Substitutions in a nanobody directed at HypA

The target was the hydrogenase maturation nickel metallochaperone HypA from the Parcubacteria group.

Target sequence: MHDLHAADLILKLVLSKANENKLLAVKKIVLELGSVIEHGAAINPDNLAFNIKLLARSTPARNAEIVIKPAAGNSWKLAEIEGD

Starting nanobody, numbered sequentially: QVQLQESGGGLVAAGGSLRLSCAASGNVSIIIETGWYRQAPGKERELVASIKSSGSTSYADSVKGRFTISRDNAKNTVYLAMASLKPEDTAVYYCAAKVSTRRGGRPVISILYPYWGQGTQVTVSS

The predicted pose of the binder on its target:
């Protein structure tokens, strides 16, 4: 799946920020998603959220709600995380 | 709410120095990181330096060794000391802050900078 690379990078950033801020669990991930093109097509937000959840199943983010907001430009950004 | 106000910009000759200030007001206790961005004419805004509440700092490669970010907690002010200025440092400089809040007792950590100042112009003449 083309979205697996982006999902992996996003999850790694989420876990890094959670650890830096001493969160034991991540309950919510808020992303801003522009027109990120992989293999000639824009990443679908629903597919991205699904792949992040899949990769997160063995991590402190396993039960996180994922909110994806549309954004201008051609990149993704991690806007905030919420945890315990 | 957090409010940020920059000051200290101006015109300076190449090789010169300036010190920018970013005064924070409002709910300043929630600030976890303050950053300086700049935007040159025709270019995208870029992060120049940042300082976390822990005191940890980070710098863009283009300014390492020339710029120093620091914080005075008593004044709720972050400084950017700029030395050995070059014409390519000409830009509007913006202060921005990341915060940690709580929602229903749960920590919420901003990763993007939700709070920005109005900017201060720095012009370096050749």
């Amino acid at each position: 799946m083309h979205d697996l690379h982006a999902a992996d990078l996003i999850l790694k950033l989420v876990l890094s920020k959670a650890n830096e801020n001493k969160l034991l669990a991540v309950k919510k991930i808020v992303l801003e998603l522009g027109s990120v093109i992989e293999h000639g097509a824009a990443i679908n937000p629903d597919n991205l959220a699904f792949n992040i959840k899949l990769l997160a199943r063995s991590t402190p983010a396993r039960n996180a709600e994922i909110v994806i907001k549309p954004a201008a430009g051609n990149s993704w950004k991690l806007a905030e995380i919420e945890g315990d | 709410q957090v409010q940020l106000q920059e000051s200290g910009g101006g015109l300076v000759a190449a090789g010169g120095s300036l010190r920018l200030s970013c005064a924070a007001s409002g709910n300043v206790s929630i600030i976890i990181e303050t950053g300086w961005y700049r935007q040159a004419p025709g270019k995208e805004r870029e992060l120049v330096a940042s300082i976390k509440s822990s005191g940890s700092t980070s710098y863009a490669d283009s300014v390492k060794g020339r710029f120093t970010i620091s914080r005075d907690n008593a004044k709720n002010t972050v400084y950017l000391a700029m030395a050995s200025l070059k014409p390519e440092d000409t830009a509007v400089y913006y202060c921005a802050a990341k915060v940690s809040t709580r929602r229903g007792g749960r920590p919420v950590i901003s990763i993007l900078y939700p709070y920005w100042g109005q900017g201060t112009q720095v012009t370096v003449s050749s």

All structures and effects reported here came from computational prediction, and none was measured.

Design 1 combined I32S in CDR1 with L112F in CDR3, and predicted affinity was lower than for the starting nanobody, the initial reference. Ile32 had grazed target Asn21, while Leu112 lay against target Lys77 and Ala79, with a backbone hydrogen bond to the latter. The variant could not be placed reliably, so its contacts were unknown.

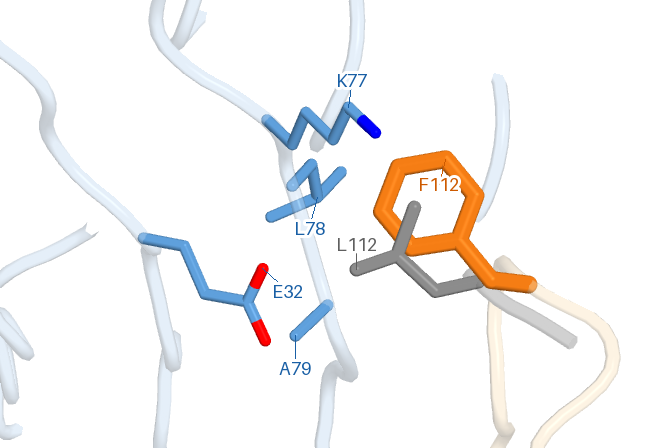
L112F near target Glu32, Lys77 and Ala79, with the old side chain gray, the new one orange and target residues blue. Dashes in these pictures mark polar contacts in a single prediction; only those that persist from model to model count as bonds in the text.

Design 2 paired the CDR3 substitutions R106W and L112F, giving lower predicted affinity and an uncertain binding mode. Arg106 had formed salt bridges with target Glu82 and Asp84, which neutral tryptophan cannot make. The phenylalanine at 112 may also have contributed.

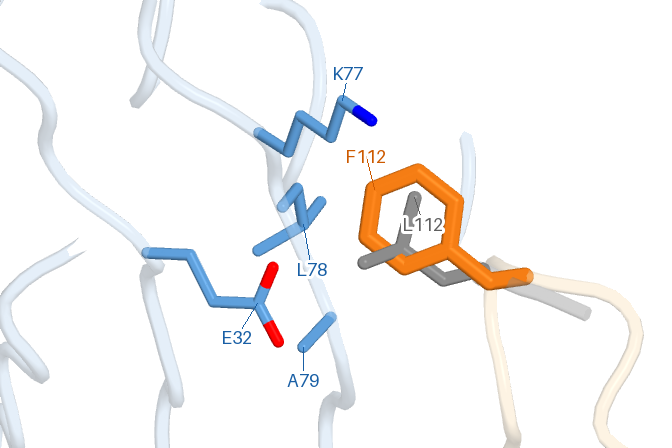
L112F beside target Lys77, Leu78 and Ala79.

With R106G and I109T, both in CDR3, predicted affinity was lower, again without a dependable structure. Glycine removed the charged side chain at 106. Ile109 had rested on target Asn21 and Ile81, and the smaller, polar threonine probably suited that site less well.

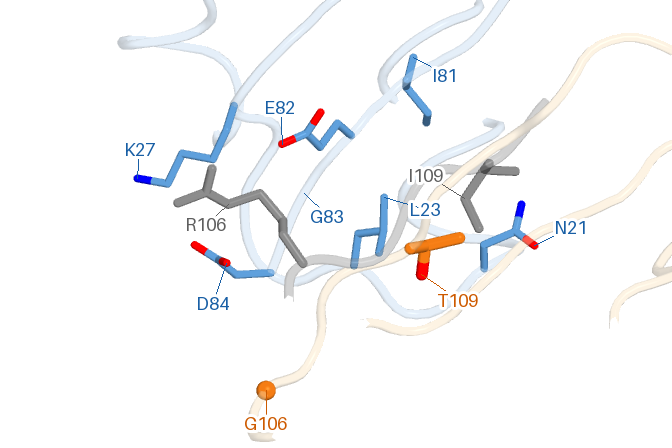
R106G and I109T, overlaid on the reference pose, near target Asn21, Ile81, Glu82 and Asp84.

Design 4 carried R103W and I111M in CDR3 and had lower predicted affinity. Arg103 had paired with target Glu80 and Glu82, despite lying near target Lys28, and Ile111 had contacted target Lys17 and Leu78 through Glu80. Losing the positive charge was a plausible cause, but the complex was too uncertain to confirm it.

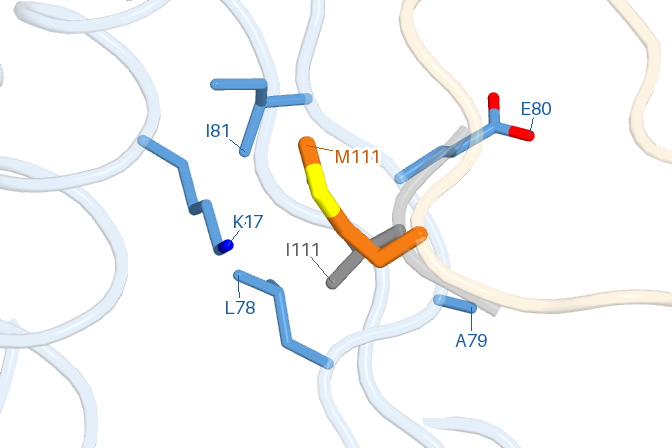
I111M near target Lys17, Leu78 and Ala79.

R106Q and L112P together gave lower predicted affinity and no trustworthy placement. Glutamine lacks the charge of Arg106, and proline has no amide hydrogen to donate, which may have disrupted the backbone pairing between Leu112 and target Ala79.

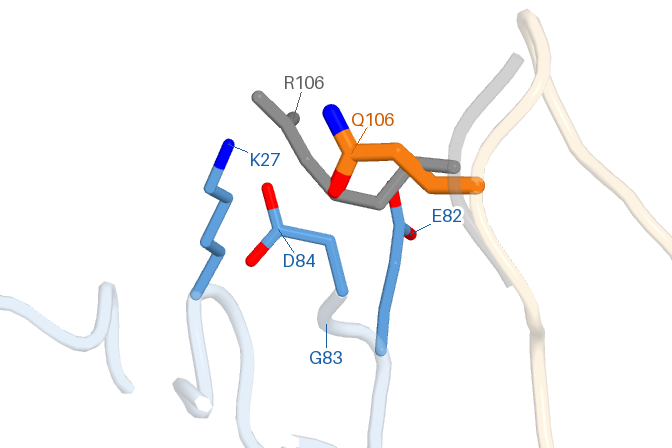
R106Q near target Lys27, Glu82 and Asp84.

For K52Y in CDR2, predicted affinity was lower. Lys52 had formed a salt bridge with Glu20 on a target helix. Although the new complex was poorly defined, this lone substitution suggested that the charge pair mattered.

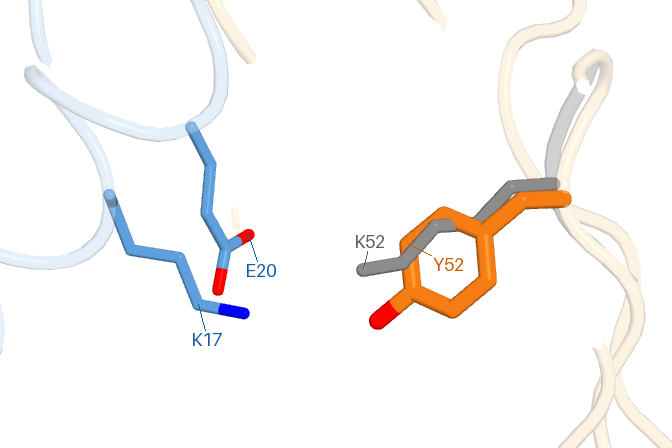
K52Y near target Lys17 and Glu20.

Design 7, with R106K and I109L, had lower predicted affinity. Lysine kept the charge that had faced target Glu82 and Asp84, and leucine kept the hydrophobicity beside target Ile81. Without a credible model, neither could be singled out, and the starting nanobody remained the reference.

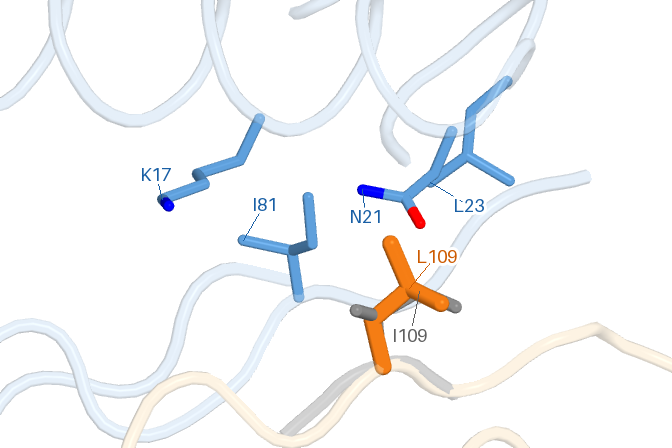
I109L near target Asn21, Leu23 and Ile81.

Design 8 introduced P107R and I111L in CDR3. Predicted affinity was higher, and it became the reference. Arg107 retained proline's contact with target Leu23 and backbone hydrogen bond to target Gly83, and added a hydrogen bond to the backbone of target Asn21. Leu111 kept the contacts of isoleucine. Elsewhere, Lys98 no longer lay near the like-charged target Lys17, and Arg106 lost its salt bridge to target Asp84. The added hydrogen bond may have helped, although neither substitution was tested alone.

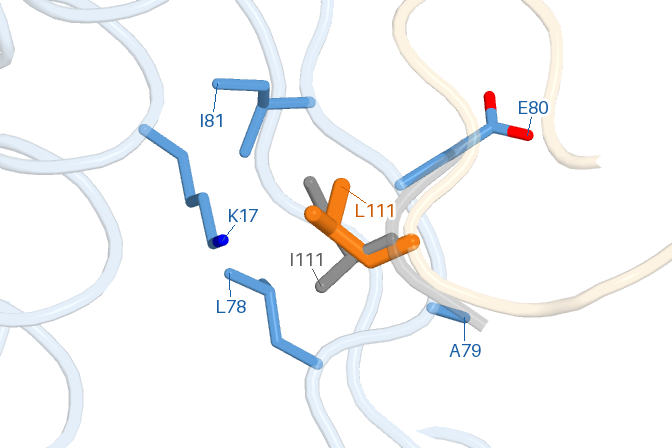
I111L among target Lys17, Leu78, Ala79 and Glu80.

With S110G and L111P in CDR3, predicted affinity was much lower and the binding mode unresolved. Ser110 had only brushed target Ala79 and Glu80, whereas Leu111 had hydrogen-bonded to the Ala79 backbone. Flexible glycine beside proline would be expected to pair poorly with a target strand.

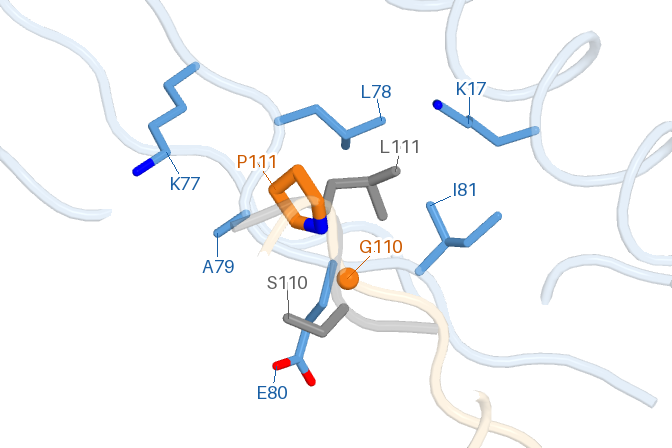
S110G and L111P near target Leu78, Ala79 and Glu80.

The CDR3 substitutions R102M and I109L gave much higher predicted affinity, making design 10 the reference. Neither residue at 102 touched the target consistently. Leu109 kept the contacts with target Asn21 and Ile81, including the backbone hydrogen bond, and also reached target Leu23. Leu112 gained contact with target Glu32 and Leu78, Leu111 lost its packing against target Ala79 and Glu80, and Lys98 again approached target Lys17. Better hydrophobic packing was a possible explanation, but I109L had also appeared in design 7, so its value may depend on the accompanying residues.

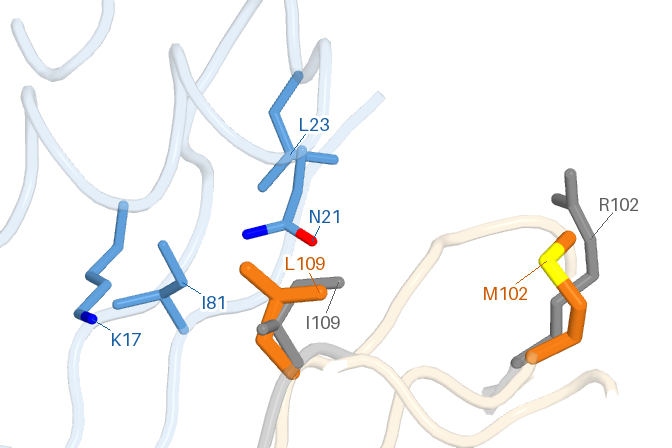
R102M and I109L, shown with target Asn21, Leu23 and Ile81.

Design 11 combined I32M in CDR1 with K98D in CDR3, and predicted affinity was lower. Met32 sat more fully against target Asn21 than isoleucine had. Asp98 made no persistent contact, and the like-charge approaches of both Lys98 and Lys52 to target Lys17 disappeared. These apparently favorable changes did not account for the outcome.

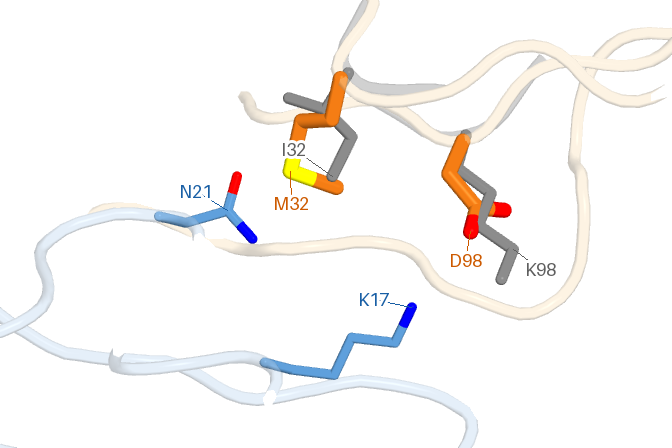
I32M and K98D near target Lys17 and Asn21.

S110H alone gave higher predicted affinity, and design 12 became the reference. Where serine had made only marginal contact, the longer histidine hydrogen-bonded to target Glu80. A polar side chain able to reach this carboxylate probably explained the gain.

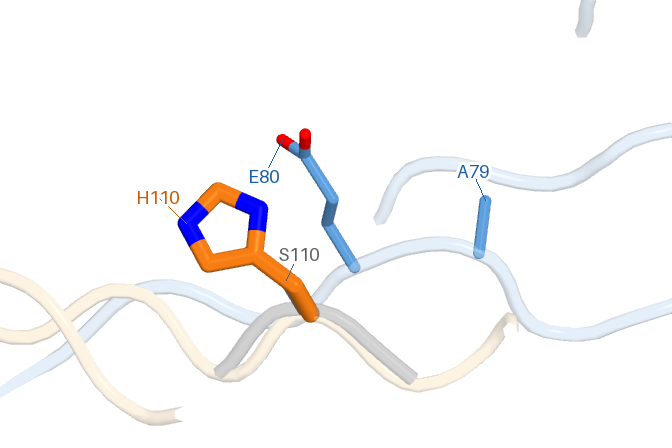
S110H beside target Ala79 and Glu80.

For I32V with R107D, predicted affinity was lower. Valine, like isoleucine, scarcely met target Asn21. Asp107 preserved the contacts with target Leu23 and Gly83, and Arg106 gained packing against Gly83, but the hydrogen bonds from Arg107 to the backbone of target Asn21 and Lys22 were lost. Aspartate cannot donate to backbone carbonyls through its side chain, making it the likelier cause.

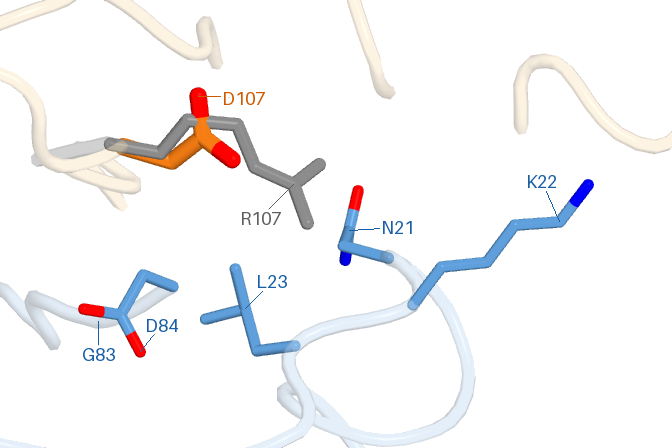
R107D near target Asn21, Lys22, Leu23 and Gly83.

E33K in CDR1 resulted in much lower predicted affinity. In the reference, Glu33 formed a salt bridge with target Lys17, whereas Lys33 found no stable partner. The reversal probably both removed an attraction and added positive charge where Lys52 and Lys98 already approached that target lysine.

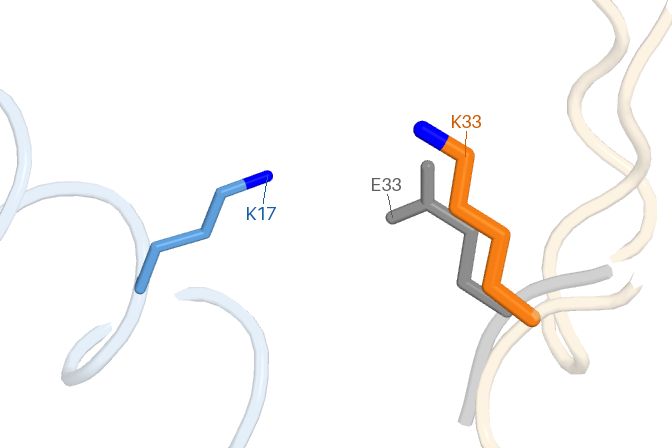
E33K near target Lys17.

Design 15 carried L111F and showed lower predicted affinity. Phenylalanine kept leucine's contacts with target Lys17 and Leu78 and the backbone bond to Ala79, while adding packing against target Ala79, Glu80 and Ile81. His110 also settled against target Glu80. However, the salt bridge from Glu33 to target Lys17 was lost, suggesting that the bulky ring disturbed an interaction worth more than the extra packing.

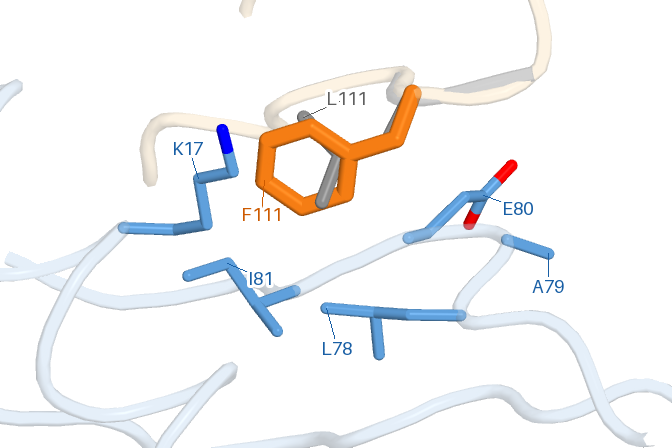
L111F among target Lys17, Leu78, Glu80 and Ile81.

With R106N and L109E, predicted affinity was much lower. Asn106 hydrogen-bonded to target Lys27 and Glu82 in place of arginine's salt bridge to Glu82. Glu109 stayed against target Asn21 and Ile81 but lost target Leu23, and the Glu33 salt bridge again disappeared. Both the lost charge pairs and a carboxylate in a hydrophobic site may have contributed.

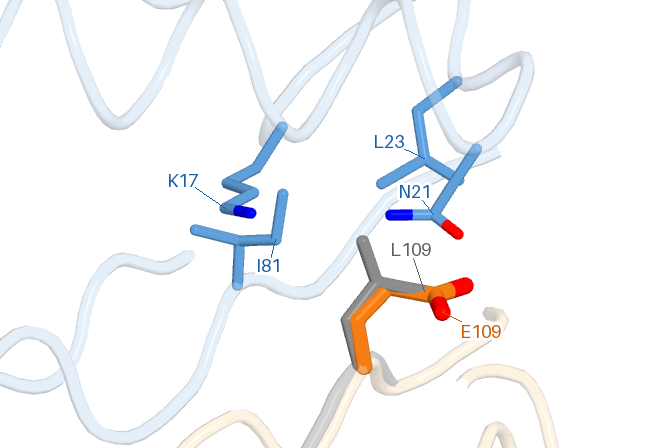
L109E near target Asn21, Leu23 and Ile81.

Design 12 was the best overall, carrying R102M, P107R, I109L, S110H and I111L. Its interface was modelled with confidence, and its predicted affinity was much higher than that of the starting nanobody.

Sequence of design 12: QVQLQESGGGLVAAGGSLRLSCAASGNVSIIIETGWYRQAPGKERELVASIKSSGSTSYADSVKGRFTISRDNAKNTVYLAMASLKPEDTAVYYCAAKVSTMRGGRRVLHLLYPYWGQGTQVTVSS

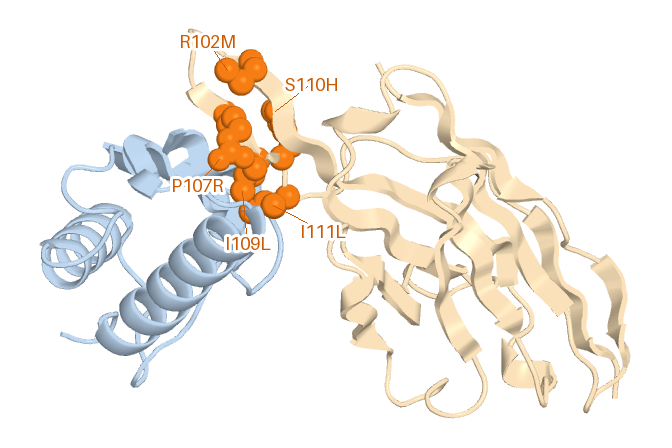
The final complex, with the target pale blue, the nanobody pale orange and side chains differing from the start as orange spheres.

Overall, the predictions favored a CDR3 running along the target strand, with backbone hydrogen bonds from nanobody positions 107, 109 and 111 to target Gly83, Ile81 and Ala79. Aliphatic side chains suited this stretch: Val108 against target Glu80 and Glu82, Leu109 against Leu23 and Ile81, and Leu111 and Leu112 around Leu78. The target's acidic strand residues were matched by Arg103, Arg106 and His110, while Arg107 reached the target backbone at Asn21 and Lys22. On the target helix, Lys17 favored an acidic partner at 33 and Glu20 a basic one at 52.

The predictions most clearly disfavored lysine at 33, tyrosine at 52 and phenylalanine at 111. Evidence from paired substitutions, and therefore less certain, also argued against replacing Arg103 or Arg106, acidic residues at 107 or 109, threonine at 109, phenylalanine at 112, and proline at 111 or 112.